# Editing a nanobody against a putative Se/S carrier domain

The surface in question is a patch where one face of a helix lies beside strands and a short loop. It belongs to a putative Se/S carrier protein-like domain-containing protein from Clostridiaceae, and the binder is a 114-residue nanobody.

Target sequence: MSLYILFPNHSNGMLMENILIENNIKYTISPTPRELSICCGISIIINKEDRQLVEELIEEESNLKIEGIHELKKKRKKFINI

Starting nanobody: QVQLVESGGGLVQVGGSLRLSCVVSGSVSNMIFMGWYRQAPGKRREMVADIESDGSTVYAGSVKGRFTISRDNAKKTSYLQMNNVKPEDTGVYYCRLFADSEYWGQGTQVTVSS

Predicted starting complex, target first:
């Protein structure tokens, strides 16, 4: 289960990364999934268990702007050969 | 294999200038951003500058107006021009690349002396 944080620009992505590092929260930088492709080419993935803490940190940081937080549930593809 | 090789570090006097280079070798597709980070003894690694593939840049407040990041996509190289250096700029400078994965260089020492 993965939560994708999206950003209006690259600088907000870098600010969010710094906040996560300072608070010892595990994250991964990922290319933004095309289903969520709004503006910035990167997104930050966090564990669902950390959602509340991360939302509090976002709220506390007046200079941080995000486009949203999305849960992306990957469906398994079945390959059907005809 | 992808490797990042930094160069240009060394000793520089306060108020002086230094240019760091980072060359990406190996096959990598879609280099989304390149950046420079630094770490002083006893401190966390901090972002210094970052440049996206479209040329958009981000700078730490402490270096804004003094440092300039650039990239040469044909040479797969990023540069950090450090002007008017201060003692606080002393540290190990790391090159970062984000593409299909995240890559880091070994670091290059910058020492600002008075």
């Amino acid at each position: 289960m993965s939560l994708y944080i999206l950003f209006p620009n690259h600088s907000n992505g870098m600010l969010m990364e710094n906040i996560l590092i300072e608070n010892n929260i595990k994250y991964t930088i990922s290319p933004t999934p095309r289903e969520l492709s709004i503006c910035c080419g990167i997104s930050i993935i966090i564990n669902k268990e950390d959602r509340q803490l991360v939302e509090e940190l976002i709220e506390e940081e007046s200079n941080l702007k995000i486009e949203g937080i999305h849960e992306l549930k990957k469906k398994r593809k079945k390959f059907i050969n005809i | 294999q992808v490797q990042l090789v930094e160069s240009g570090g060394g000793l520089v006097q306060v108020g002086g200038s230094l240019r760091l280079s980072c060359v990406v070798s190996g096959s990598v597709s879609n280099m989304i951003f390149m950046g420079w980070y630094r770490q002083a003894p006893g401190k966390r690694r901090e972002m210094v500058a970052d440049i996206e593939s479209d040329g958009s840049t981000v700078y730490a407040g402490s270096v804004k107006g003094r440092f300039t990041i650039s990239r040469d996509n044909a040479k797969k190289t990023s540069y950090l021009q450090m002007n008017n250096v201060k003692p606080e700029d002393t540290g190990v400078y790391y090159c970062r690349l984000f593409a299909d994965s995240e890559y880091w260089g070994q670091g290059t020492q910058v020492t600002v002396s008075s």

No binder here was made or assayed; all structures and binding effects are computed predictions. Residues are numbered sequentially along each chain, not by an antibody scheme. Each mutant is built on and compared with the current lead, initially the starting nanobody, whose placement on the target is uncertain. Edits always refer to the binder, and its binding loops are called CDR1, CDR2 and CDR3.

## F33M/R96T/F98V

What happens when Phe33 in CDR1 becomes methionine, while Arg96 and Phe98 in CDR3 become threonine and valine?

Prediction: Binding is reduced. Two aromatic rings and a positive charge go at once, but neither design has a reliable placement, so no lost contact can be identified.

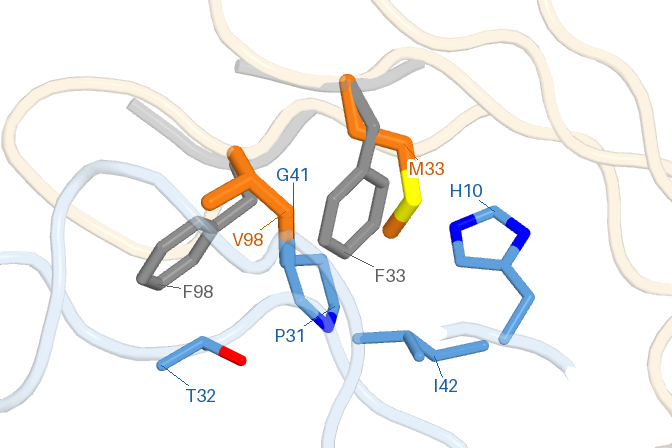
F33M/F98V near target His10, Pro31 and Ile42, with the old binder overlaid on the new pose (old side chains gray, new orange, target residues blue). Throughout, dashed lines are the polar contacts of just the one model drawn; the text follows the consensus of the predictions, so the two can differ.

## E52Q/S101E

Does it matter if CDR2 gives up a negative charge at 52 and CDR3 gains one at 101?

Prediction: Binding is essentially unchanged. Net charge stays the same and the binder's position remains unresolved. The edits are not kept.

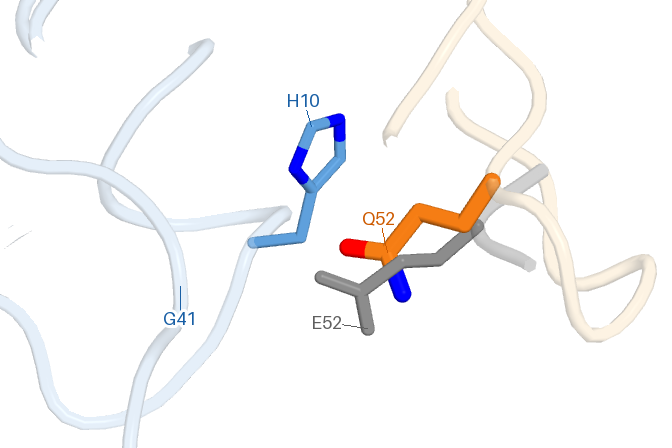
E52Q with target His10 and Gly41.

## D50S/R96S

How does the binder fare with serine replacing both Asp50 in CDR2 and Arg96 in CDR3?

Prediction: It is less likely to bind, by the model. Small hydroxyl side chains replace two charged ones, though without a dependable pose the cause is unclear.

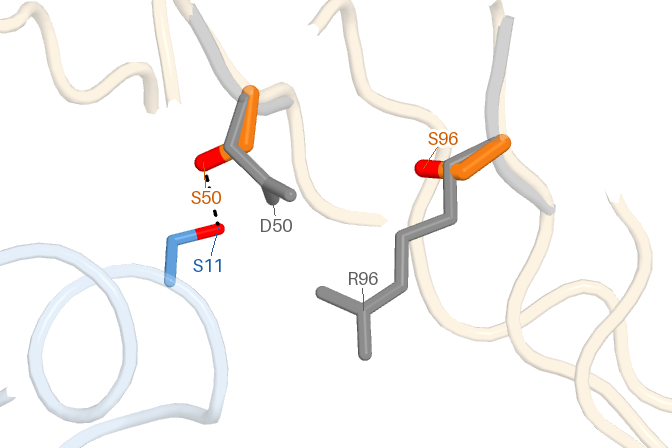
D50S/R96S near target Ser11, with the old binder overlaid on the new pose.

## E52D/S56D/E102K

What if CDR2 carries aspartates at 52 and 56, and the charge at 102 in CDR3 is reversed?

Prediction: Binding is reduced. The rearranged charges leave the docking as uncertain as before, so contacts offer no explanation.

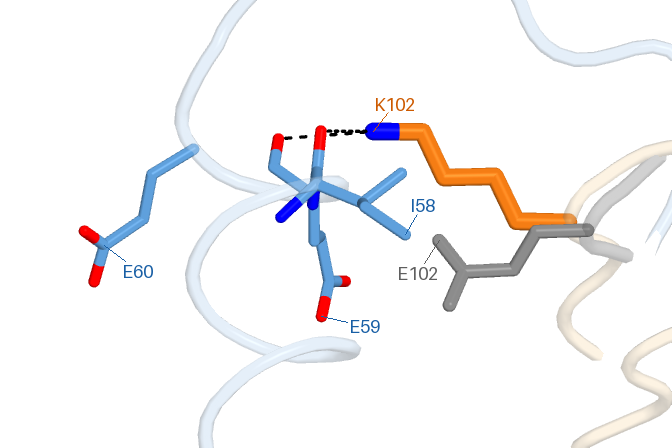
E102K near target Ile58, Glu59 and Glu60, with the old binder overlaid on the new pose.

## I32V/R96F

What comes of trimming Ile32 in CDR1 to valine and putting phenylalanine at 96 in CDR3?

Prediction: The model makes this mutant less likely to bind. Trading a charge for a hydrophobic ring, alongside the smaller residue at 32, yields no trustworthy interface.

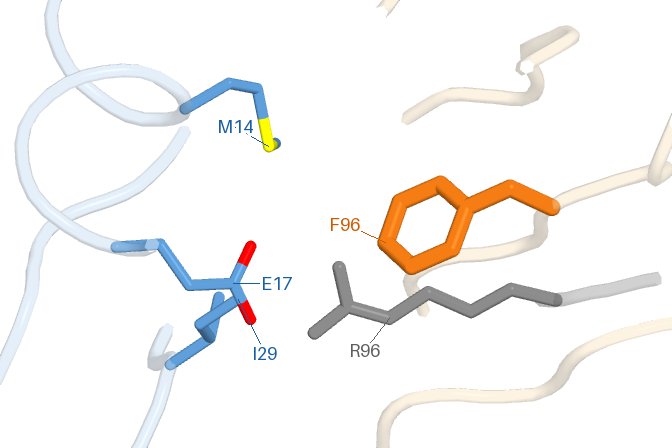
R96F with target Met14, Glu17 and Ile29.

## F33L/V58I/R96S

How do leucine at 33 in CDR1, isoleucine at 58 in CDR2 and serine at 96 in CDR3 work together?

Prediction: Binding is reduced, and placement stays unsettled. Every mutant so far that removes Arg96 has lost ground, although always with other edits present. The starting nanobody remains the current lead.

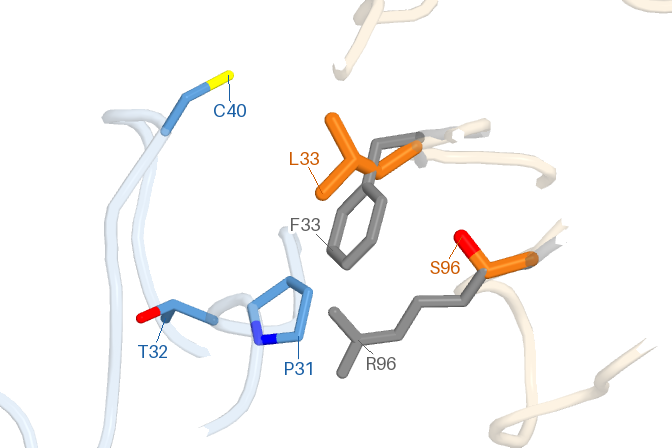
F33L/R96S near target Pro31, Thr32 and Cys40, with the old binder overlaid on the new pose.

## D100E/S101D/Y103R

What if CDR3 takes a longer acid at 100, a new acid at 101 and arginine in place of Tyr103?

Prediction: Binding is improved, and all three edits are carried forward. The binder now adopts a credible pose, yet none of the new residues touches the target consistently. They may influence the shape of CDR3, but the contacts do not explain the gain.

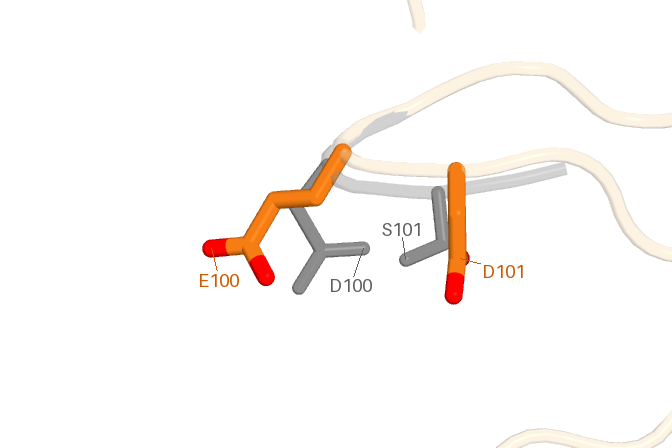
D100E/S101D, with no target residue close enough to be drawn.

## E52D/R103Y

What follows from shortening Glu52 in CDR2 to aspartate and returning position 103 in CDR3 to tyrosine?

Prediction: Binding stays about the same, so the current lead stands. Asp52 rests against target His10 as Glu52 does, and neither residue at 103 makes a lasting contact. Unless the edits cancel, neither the longer acid nor the arginine seems essential.

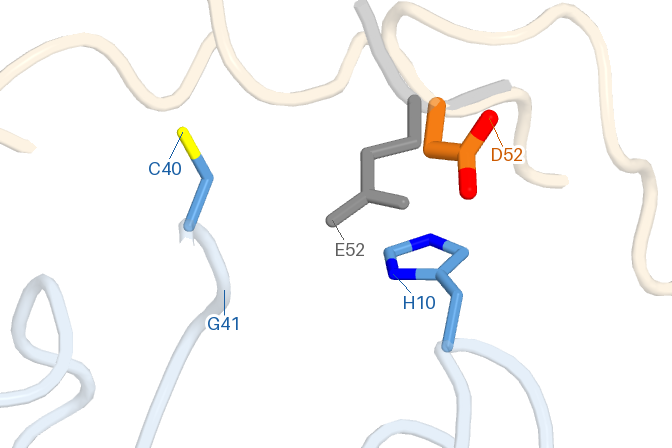
E52D with target His10, Cys40 and Gly41.

## F33A/D50Y/R96Y

Suppose Phe33 in CDR1 shrinks to alanine, and tyrosines replace Asp50 in CDR2 and Arg96 in CDR3: what then?

Prediction: Binding is greatly reduced. In the current lead, Phe33 lies against target His10, Met14, Ile29 and Ile42. Asp50 hydrogen-bonds to target His10 and touches Met14, while Arg96 forms a salt bridge with target Glu17. The mutant has no reliable pose, plausibly because it gives up hydrophobic coverage and both charged partners together.

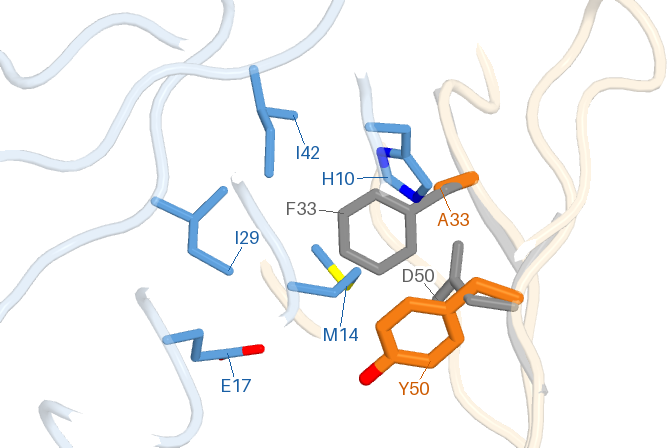
F33A/D50Y near target His10, Met14, Glu17, Ile29 and Ile42, overlaid on the earlier design's pose.

## I32L/F33Y

In CDR1, what is the effect of changing Ile32 to its isomer leucine and adding a hydroxyl to Phe33?

Prediction: The mutant is far less likely to bind, by the model, and its placement becomes uncertain. In the current lead, Ile32 meets target Pro31, and Phe33 sits among largely nonpolar target side chains. A hydroxyl may fit poorly there, or leucine's different branching may spoil the neighbouring fit.

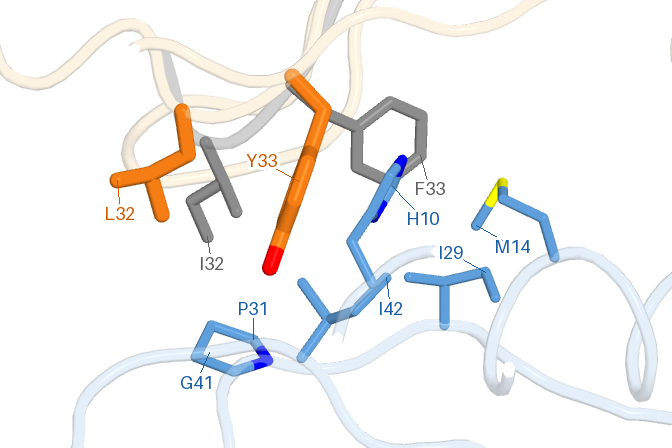
I32L/F33Y with target His10, Met14, Ile29, Pro31 and Ile42.

## D50P/V58L/F98M

What do proline at 50 and leucine at 58 in CDR2 do alongside methionine at 98 in CDR3?

Prediction: Binding is sharply reduced, with no dependable pose left. The current lead's Val58 touches target His10 and Ser11, and its Phe98 covers target Ile29, Ser30, Pro31 and Ile42. Both replacements stay hydrophobic, but proline cannot reproduce Asp50's side-chain hydrogen bond and may distort the backbone.

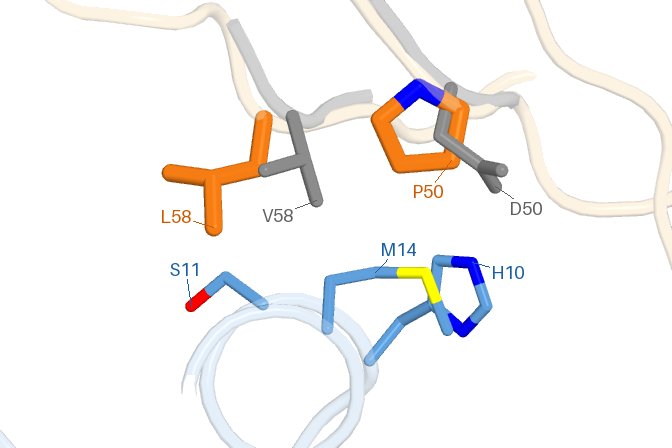
D50P/V58L near target His10, Ser11 and Met14, overlaid on the earlier design's pose.

## D50I/V58A/F98Y

And with isoleucine at 50 and alanine at 58 in CDR2, plus tyrosine at 98 in CDR3?

Prediction: By the model, binding is much less likely. The docking becomes unreliable. Isoleucine offers target His10 no polar partner, alanine has less reach than valine, and tyrosine brings a hydroxyl toward a mostly nonpolar patch. Any of these could contribute.

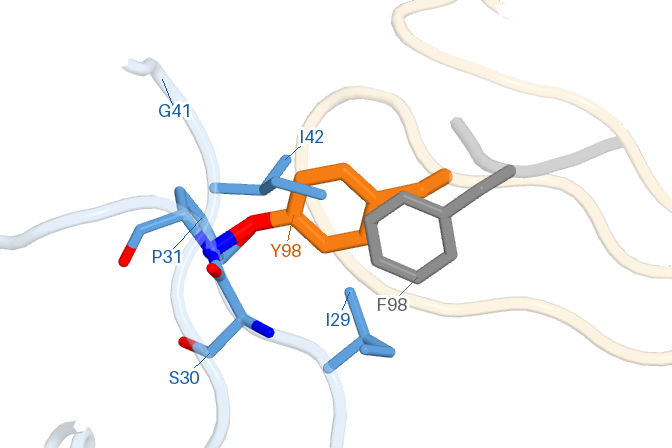
F98Y with target Ile29, Ser30, Pro31 and Ile42.

## V58H/F98N

How does the binder respond to polar residues, histidine at 58 in CDR2 and asparagine at 98 in CDR3?

Prediction: Binding is greatly reduced. The model can no longer place the binder, even with Asp50 intact. Asparagine is probably a poor cover for target Ile29, Pro31 and Ile42, though histidine could also crowd target His10 and Ser11.

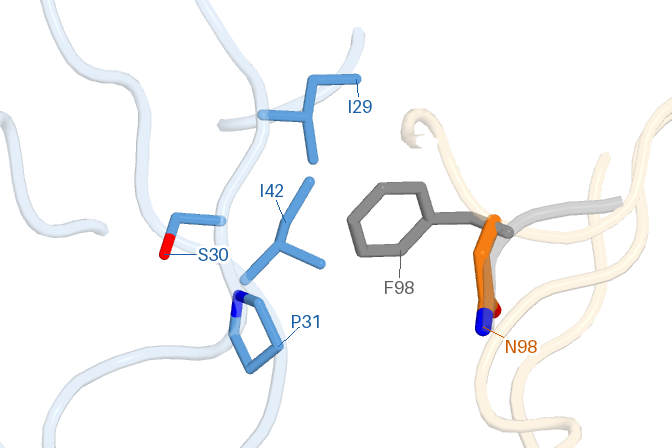
F98N near target Ile29, Ser30, Pro31 and Ile42, overlaid on the earlier design's pose.

## E52P/E102D

What happens with proline at 52 in CDR2 and a shorter acid at 102 in CDR3?

Prediction: This mutant is more likely to bind, by the model, and becomes the current lead. Pro52 keeps the contact with target His10, so that contact apparently needs no charge. Asp102, like Glu102, lies close to the similarly charged target Glu17. Proline may stiffen CDR2, but the edited residues keep the same partners, leaving the source of the gain open.

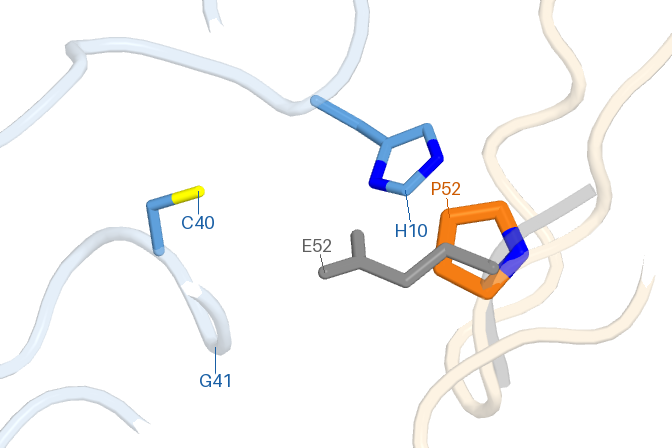
E52P with target His10, Cys40 and Gly41.

## F33R/D50N/D102S

What if Phe33 in CDR1 becomes arginine, while Asp50 in CDR2 and Asp102 in CDR3 become neutral asparagine and serine?

Prediction: Binding is heavily reduced, and the pose is no longer credible. Arginine puts a charge where Phe33 meets target His10, Met14 and Ile42, and asparagine alters the hydrogen-bond partner of target His10. These changes may outweigh any relief from removing the acid near target Glu17.

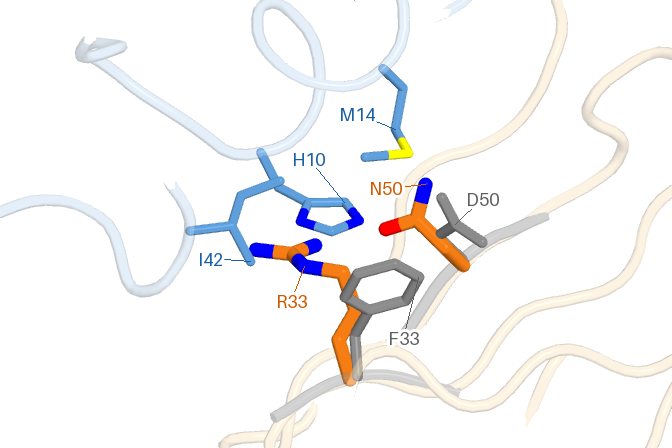
F33R/D50N near target His10, Met14 and Ile42, overlaid on the earlier design's pose.

## F33L/F98I

What results from exchanging Phe33 in CDR1 and Phe98 in CDR3 for leucine and isoleucine?

Prediction: The model finds binding far less likely. Both rings border target Ile42 in the current lead, and without them the binder has no settled position. Since both replacements are hydrophobic, size or shape seems to matter at one site or both.

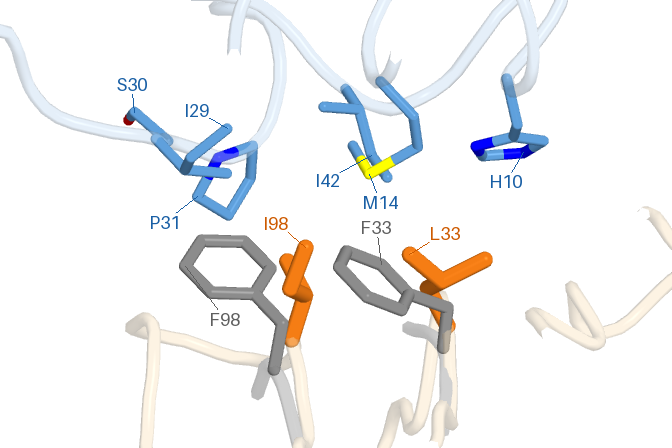
F33L/F98I with target His10, Met14, Ile29, Pro31 and Ile42.

## I32Y/F33G

What if CDR1 carries its aromatic ring one position earlier, with tyrosine at 32 and glycine at 33?

Prediction: Binding is greatly reduced, and the placement is lost. Glycine has no side chain to lay against target His10, Met14 and Ile42. Tyrosine, replacing the isoleucine beside target Pro31, apparently cannot compensate.

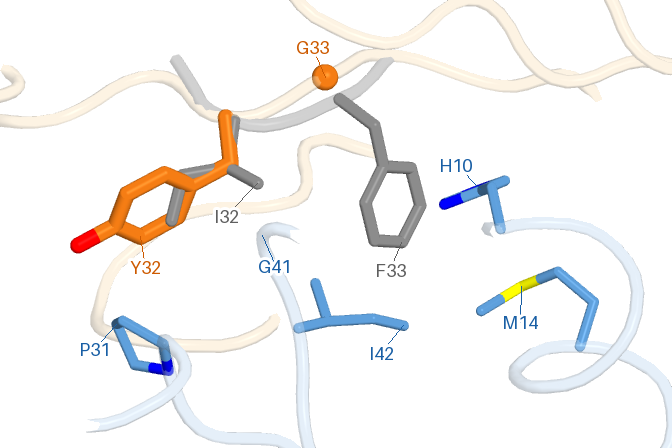
I32Y/F33G near target His10, Met14, Pro31 and Ile42, overlaid on the earlier design's pose.

## S29D/F98L

How does aspartate at 29 in CDR1 combine with leucine at 98 in CDR3?

Prediction: Binding is greatly improved, and both edits are kept. Leu98 covers target Ile29, Ser30, Pro31 and Ile42, just as Phe98 does. Position 29 of the binder makes no persistent contact before or after, and Asp50 loses its touch on target Met14. Leucine may fit the patch more comfortably, but an indirect effect of Asp29 cannot be excluded.

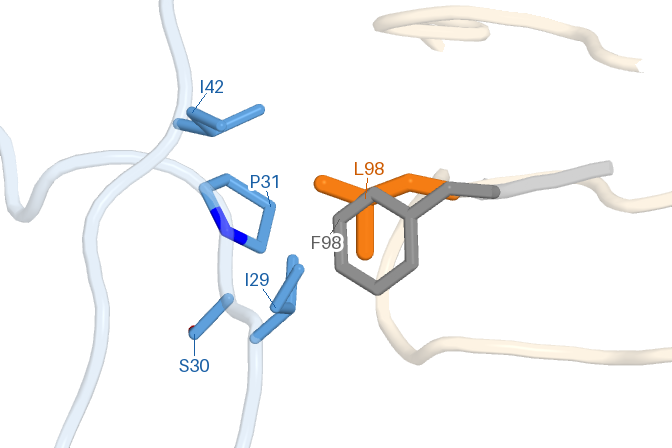
F98L with target Ile29, Ser30, Pro31 and Ile42.

## What this target wants from a binder

The best design overall carries S29D/E52P/F98L/D100E/S101D/E102D/Y103R. It has a confidently modelled interface and is predicted to be far more likely to bind than the starting nanobody.

Final nanobody: QVQLVESGGGLVQVGGSLRLSCVVSGSVDNMIFMGWYRQAPGKRREMVADIPSDGSTVYAGSVKGRFTISRDNAKKTSYLQMNNVKPEDTGVYYCRLLAEDDRWGQGTQVTVSS

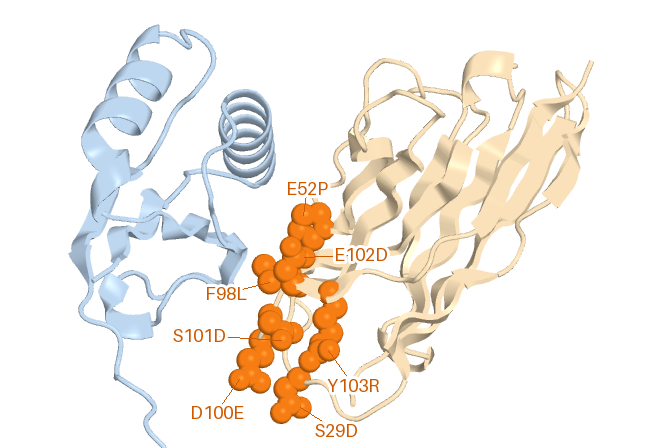
The whole final complex, with the target pale blue, the binder pale orange and side chains that differ from the start as orange spheres.

The predictions favor a hydrophobic centre. Binder Phe33 lies against target His10, Met14 and Ile42, Leu98 covers target Ile29 through Pro31 and Ile42, and Ile32 meets target Pro31 and Gly41. Every mutant replacing Phe33 fares worse. At 98, leucine and phenylalanine both support the pose, while the other residues tried appear only in losing combinations.

Around that centre, the predictions favor Asp50 as a hydrogen-bond partner for target His10 and Arg96 as a salt-bridge partner for target Glu17. Position 52 also touches target His10 and accepts proline or an acid, and framework Arg44 rests against target Ile21. Asp102 remains near target Glu17, a possible repulsion whose removal is never tested alone.

The predictions argue against replacing Phe33, Asp50 or Arg96, putting polar groups at 98, or assuming that similar hydrophobic residues are interchangeable. Because every mutant combines edits, each of these preferences is an inference from the pattern across mutants.